Biochemist: The target is a Neisseria addiction module toxin of the RelE/StbE family, and the binder is an antibody Fv.

Target sequence: MLPVEWKLAARLDLIEIIDYIAQENPQAAEKMKRLLDDTAERLGEMPYINRRGRVAGTREKIAHRNYIIVYRITSDKVEILNIVHSRKNYPD

Starting design: VH: QVQLVQSGAEVKKPGSSVKVSCKASGGSFSSESVSWVRQAPGQGLEYLGWIRPGRGFTKYNEKFKGRVTITADKSTSTAYMELSSLRSEDTAVYYCARGEETYLGRNPYFEYWGQGTMVTVSS VL: DVVMTQSPLSLPVTLGQPASISCRSSQSLEFFDGLSLIYWFQQRPGQSPRRLIYKLPVRDSGVPDRFSGSGSGTDFTLKISRVEAEDVGVYYCMQQKNGQSTFGQGTKLEIK

Where does the antibody sit?

Structural biologist: Mainly along a target helix. The light chain covers the stretch from Leu8 to Asp19, and the heavy chain gathers around target Gln23 and Glu24. Numbering is sequential along each chain. Every structure and outcome here is computed, with no binding measurements behind it.

Biochemist: Each step is compared with the reference, the best design so far. What do light-chain F31I and F32Y do to the start?

Structural biologist: They are predicted to boost binding greatly, and both enter the reference. In CDR-L1, Ile31 keeps target Ile15 and Ile18 while exchanging Leu14 and Lys33 for Asp19. Light-chain Tyr32 leaves target Arg11, lies against Leu14 and Ile15, and hydrogen-bonds to Asp37. The pair may fit this hydrophobic patch better, though neither edit can be credited alone.

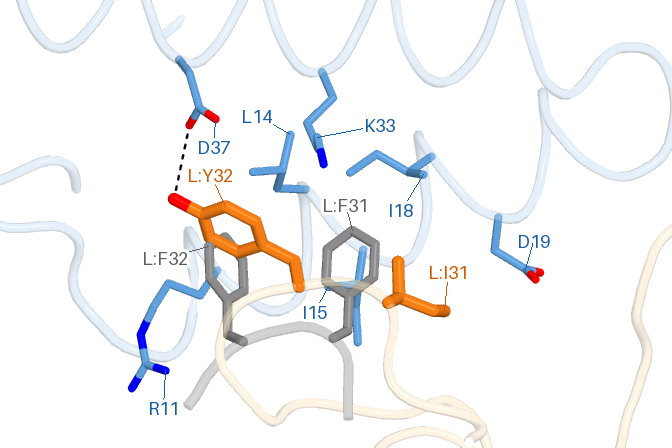
Light-chain F31I and F32Y near target Leu14, Ile15, Ile18 and Asp37, with old side chains gray, new ones orange and target residues blue. These views use one predicted model apiece and draw its polar contacts as dashes; the discussion ignores those that don't recur across predictions.

Biochemist: What about light-chain D33Q and P57I?

Structural biologist: That design is expected to be a stronger binder and becomes the reference. Light-chain Gln33 trades a salt bridge to target Arg11 for packing and a backbone hydrogen bond. In CDR-L2, Ile57 rests against target Leu8, which proline only grazed, plausibly burying more hydrophobic surface.

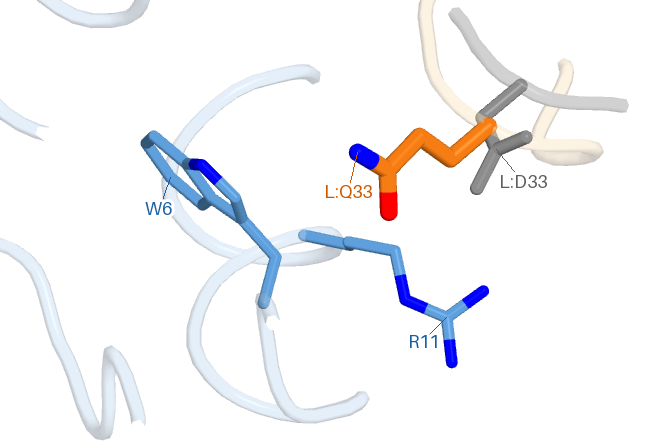
Light-chain D33Q beside target Trp6 and Arg11.

Biochemist: And heavy-chain K59H with light-chain Y32M?

Structural biologist: It is predicted to bind worse, so the reference stays. Heavy-chain His59 loses lysine's hydrogen bond to the target Gln23 backbone. Light-chain Met32 still meets target Trp6, Arg11 and Leu14, but lacks tyrosine's hydrogen bonds to Trp6 and Asp37. A flexible chain may fill that space less well than a ring.

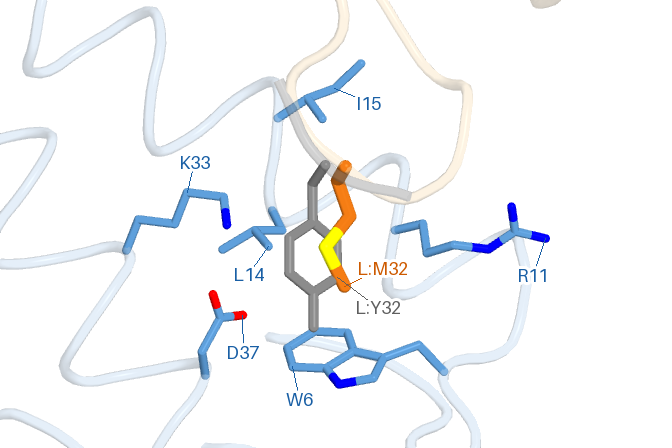
Light-chain Y32M among target Trp6, Arg11, Leu14 and Asp37.

Biochemist: How do heavy-chain Y103W and R106Y fare?

Structural biologist: They are about level by the score, and neither is kept. In CDR-H3, Trp103 gives up target Val84 and only brushes His85 and Lys88. Heavy-chain Tyr106 retains target Tyr20 but loses Ile17 and the salt bridge to Glu16, suggesting that bridge is dispensable.

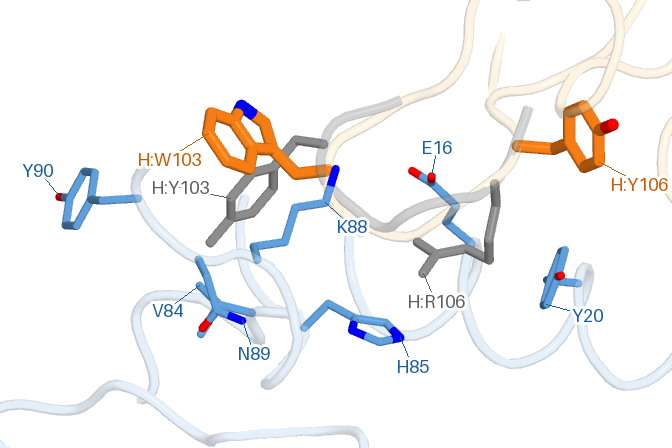
Heavy-chain Y103W and R106Y with target Glu16, Tyr20, Val84 and His85.

Biochemist: Then heavy-chain R106F with light-chain N98Y?

Structural biologist: This variant is less likely to bind, by the model, and is dropped. Heavy-chain Phe106 still touches target Glu16, Ile17 and Tyr20, without arginine's polar bonds. In CDR-L3, Tyr98 moves from target Pro26 to Asp19 and Ala22. An aromatic at heavy-chain 106 was just tolerated, so the bulkier light-chain residue may be responsible, but this step doesn't isolate it.

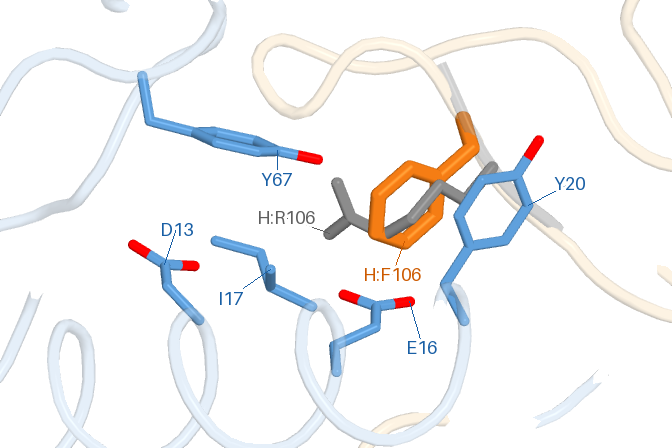
Heavy-chain R106F near target Glu16, Ile17 and Tyr20.

Biochemist: What happens with heavy-chain S33D and R55Y?

Structural biologist: They are predicted to diminish binding sharply, and the reference holds. In CDR-H2, Tyr55 loses arginine's salt bridge to target Glu24. In CDR-H1, Asp33 skims target Gln23, as serine did, and also Tyr20. Adding negative charge while removing positive charge may suit this acidic stretch poorly.

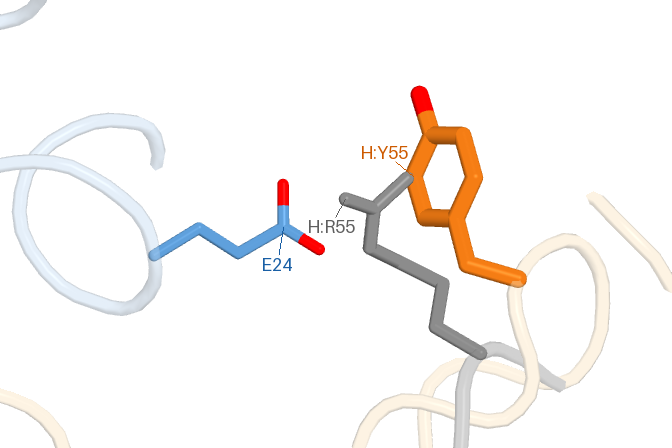
Heavy-chain R55Y beside target Glu24.

Biochemist: And heavy-chain Y109H with light-chain Y32F?

Structural biologist: This design is predicted to bind better and takes over as the reference. Heavy-chain His109 keeps the hydrogen bond to target Gln23 and adds one to Asp19, as its two ring nitrogens allow. Light-chain Phe32, the starting residue again, loses tyrosine's hydrogen bonds but still nestles among target Trp6, Arg11, Leu14 and Asp37. The ring seems to matter more than the hydroxyl.

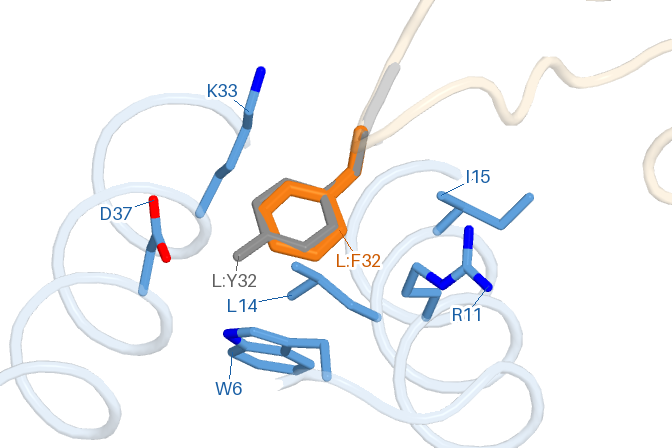
Light-chain Y32F among target Trp6, Arg11, Leu14 and Asp37.

Biochemist: What about heavy-chain T102N and light-chain F32R?

Structural biologist: The result is expected to be a much weaker binder and is set aside. Heavy-chain Asn102 loses threonine's hydrogen bond to target Glu16. Light-chain Arg32 gains a salt bridge to target Asp37 but leaves Arg11, while neighboring light-chain Ile31 loses target Ile18 and Lys33. A charge pair may be poor compensation for aromatic packing here.

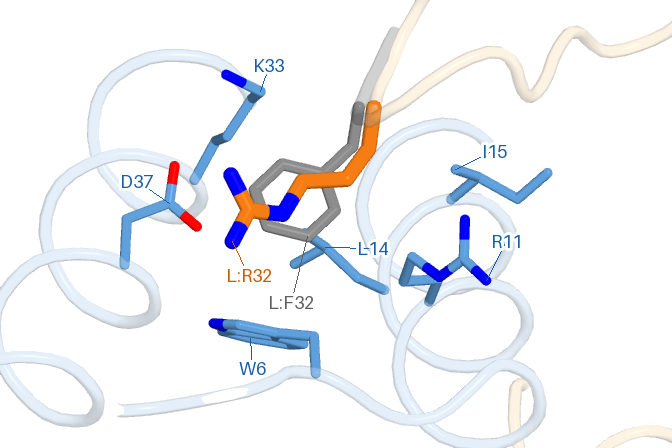
Light-chain F32R with target Trp6, Arg11, Leu14 and Asp37.

Biochemist: How about heavy-chain S33G with light-chain G99Q?

Structural biologist: Predicted binding hardly changes, so the reference stands. Heavy-chain Gly33 gives up a marginal contact with target Gln23, while light-chain Gln99 settles against that residue, which glycine scarcely reached. The added contact brings no evident net benefit.

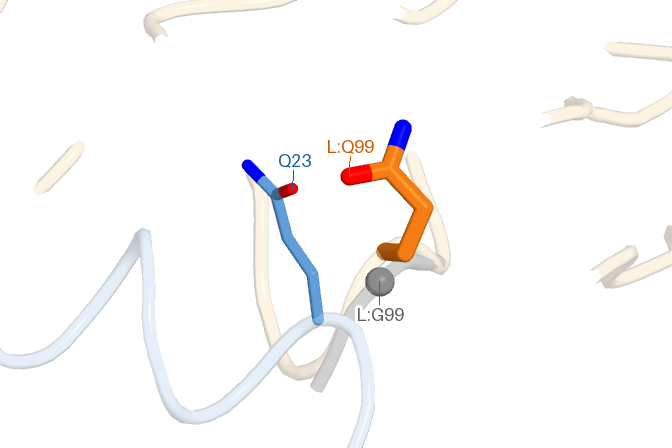
Light-chain G99Q beside target Gln23.

Biochemist: And heavy-chain R55Y with L104N?

Structural biologist: It is about as likely to bind, by the model, and isn't adopted. Heavy-chain Asn104 loosens leucine's contacts with target Asp13, Glu16, Ile17 and Val84. This time heavy-chain Tyr55 replaces the salt bridge to target Glu24 with a hydrogen bond. That tolerance points toward heavy-chain S33D in the earlier large loss, although the reference has since changed.

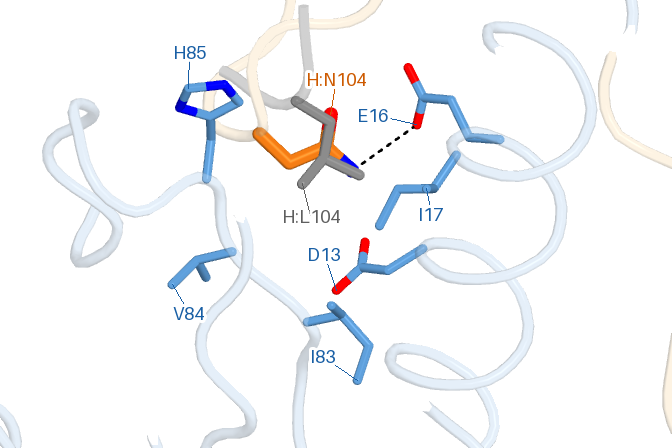
Heavy-chain L104N near target Asp13, Glu16, Ile17 and Val84.

Biochemist: What do heavy-chain H109P and light-chain Q33D give?

Structural biologist: A design that is inferior by the score, so neither is kept. Heavy-chain Pro109 cannot make histidine's hydrogen bonds to target Asp19 and Gln23, and has no lasting contact. Light-chain Asp33 holds target Arg11 but loses Trp6. Either loss could contribute.

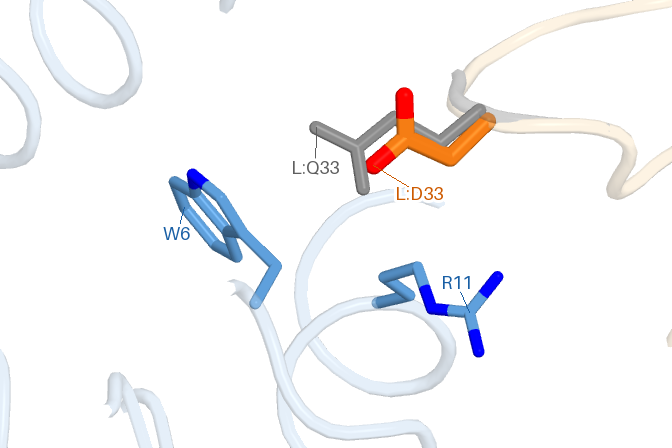
Light-chain Q33D next to target Trp6 and Arg11.

Biochemist: Then heavy-chain F57R and Y103F?

Structural biologist: That variant is predicted to bind about as well, leaving the reference in place. Heavy-chain Arg57 lies against target Glu24 as phenylalanine did, without forming a salt bridge. Heavy-chain Phe103 keeps target Val84, swaps Lys88 for Tyr90 and loses the hydrogen bond to Asp13, which appears unnecessary.

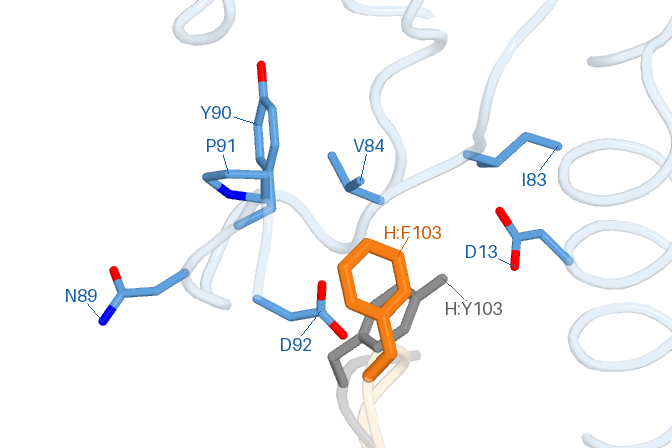
Heavy-chain Y103F with target Asp13, Val84 and Tyr90.

Biochemist: What about heavy-chain K59E and R106N?

Structural biologist: This is expected to be a comparable binder and isn't carried forward. Heavy-chain Asn106 keeps target Tyr20 and adds a hydrogen bond to the Glu16 backbone. Heavy-chain Glu59 loses the bond to target Gln23. Since that loss is tolerated here, light-chain Y32M looks the likelier cause of the earlier decline alongside heavy-chain K59H.

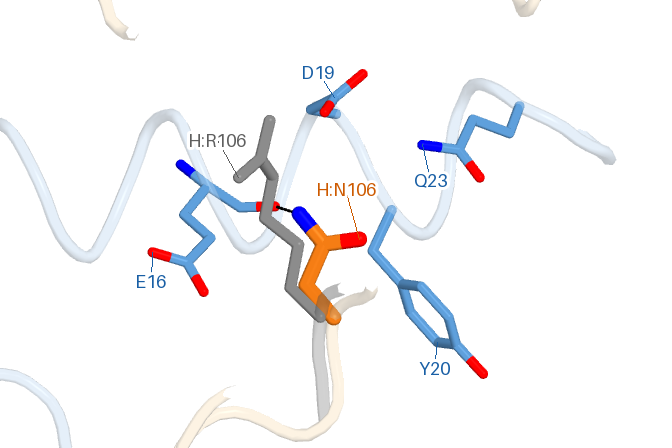
Heavy-chain R106N near target Glu16 and Tyr20.

Biochemist: How do light-chain S36L and L37N fare?

Structural biologist: They are far inferior by the score, and both are discarded. Light-chain Leu36, like serine, only grazes target Ile15. Light-chain Asn37 touches target Ile15, where leucine met Asp19. These small shifts don't explain so large a drop; perhaps the edits disturb the shape of CDR-L1.

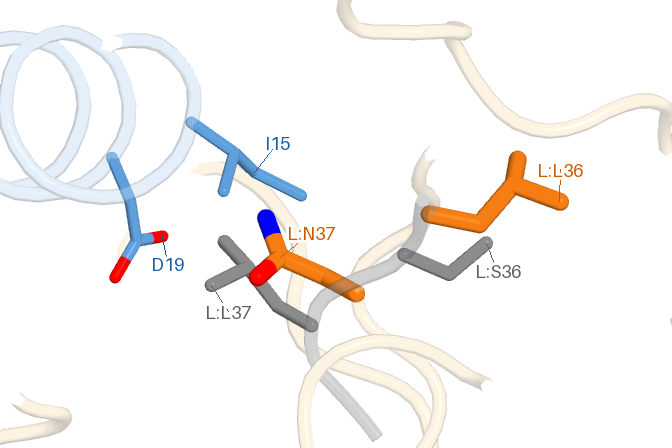
Light-chain S36L and L37N beside target Ile15 and Asp19.

Biochemist: And heavy-chain R55L with light-chain K55I?

Structural biologist: Together they are predicted to diminish binding, so the reference remains. Heavy-chain Leu55 loses the salt bridge to target Glu24. Light-chain Ile55 still covers target Leu12 and Ile15 but cannot pair with the charge of Glu16. Heavy-chain Arg55 has been replaced without net cost once, so the light-chain lysine may matter more.

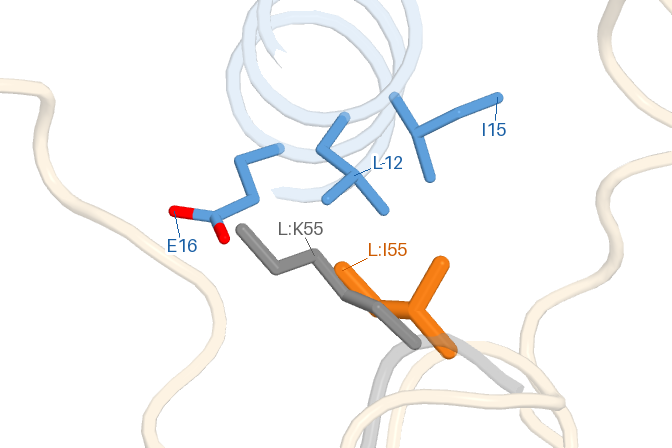
Light-chain K55I with target Leu12, Ile15 and Glu16.

Biochemist: What happens with heavy-chain R106H and light-chain G99Q?

Structural biologist: Predicted binding is much the same, and neither edit is retained. Heavy-chain His106 reaches target Glu16 and Ile17 as well as Tyr20, and light-chain Gln99 makes fuller contact with target Ala22 and Gln23. Both positions seem permissive.

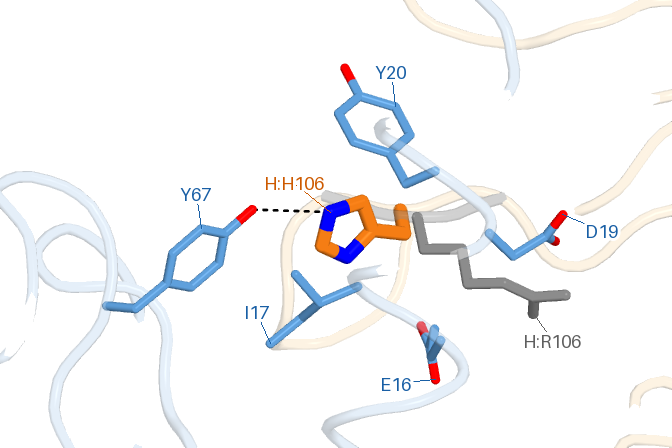
Heavy-chain R106H near target Glu16, Ile17 and Tyr20.

Biochemist: And heavy-chain H109L with light-chain Q33D?

Structural biologist: That design is predicted to bind worse, and the reference is unchanged. Heavy-chain Leu109 loses the hydrogen bonds to target Asp19 and Gln23. Light-chain Asp33 gains a salt bridge to target Arg11 but again loses Trp6. Both replacements of heavy-chain His109 come with light-chain Q33D, so their effects can't be separated.

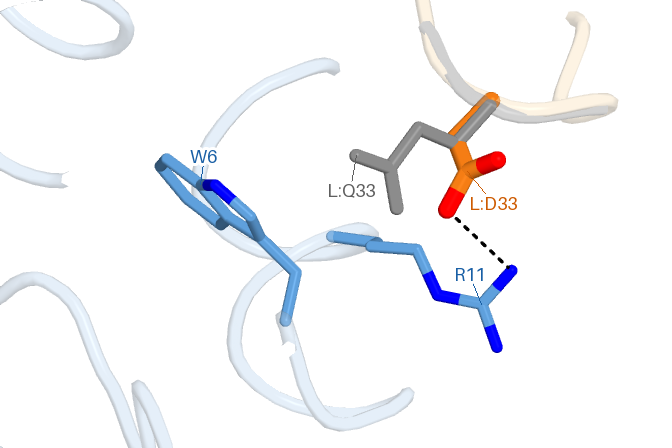
Light-chain Q33D with target Trp6 and Arg11.

Biochemist: Which design is best overall?

Structural biologist: The reference from the seventh step, which is predicted to bind far better than the start. It carries heavy-chain Y109H and light-chain F31I, D33Q and P57I, with light-chain 32 back at phenylalanine.

Final design: VH: QVQLVQSGAEVKKPGSSVKVSCKASGGSFSSESVSWVRQAPGQGLEYLGWIRPGRGFTKYNEKFKGRVTITADKSTSTAYMELSSLRSEDTAVYYCARGEETYLGRNPHFEYWGQGTMVTVSS VL: DVVMTQSPLSLPVTLGQPASISCRSSQSLEIFQGLSLIYWFQQRPGQSPRRLIYKLIVRDSGVPDRFSGSGSGTDFTLKISRVEAEDVGVYYCMQQKNGQSTFGQGTKLEIK

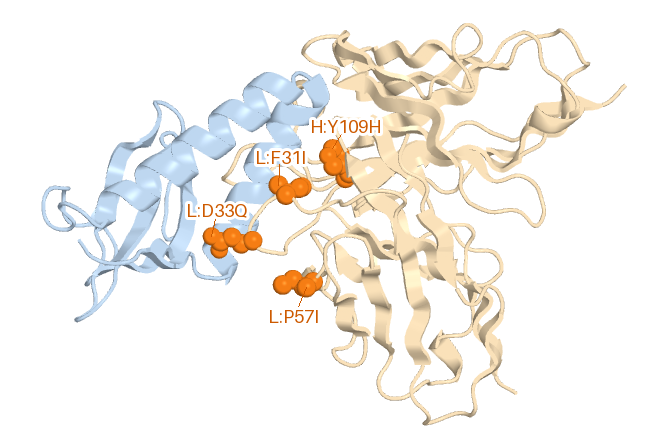
The final complex, with the target pale blue, the binder pale orange and side chains that differ from the start as orange spheres.

Biochemist: So what does this target want from a binder?

Structural biologist: Because the edits come in pairs, individual preferences are inferences. The predictions favor light-chain coverage of the helix's hydrophobic surface: Ile31 against target Ile15 and Ile18, an aromatic ring at light-chain 32 beside target Trp6 and Leu14, and light-chain Ile57 on target Leu8.

They also favor polar partners around it: light-chain Gln33 at target Arg11, light-chain Lys55 at target Glu16, and heavy-chain His109 bridging target Asp19 and Gln23. Heavy-chain Trp50 and Arg52 contact target Gln23 and Glu24 respectively, though no step varies them. Heavy-chain 57, 103, 104 and 106 and light-chain 99 appear to allow some latitude.

The predictions argue against methionine or arginine at light-chain 32, replacing light-chain Ser36 and Leu37 together with leucine and asparagine, and removing both position 55 salt bridges. An acid at heavy-chain 33 and a nonpolar residue at heavy-chain 109 are probably best avoided too.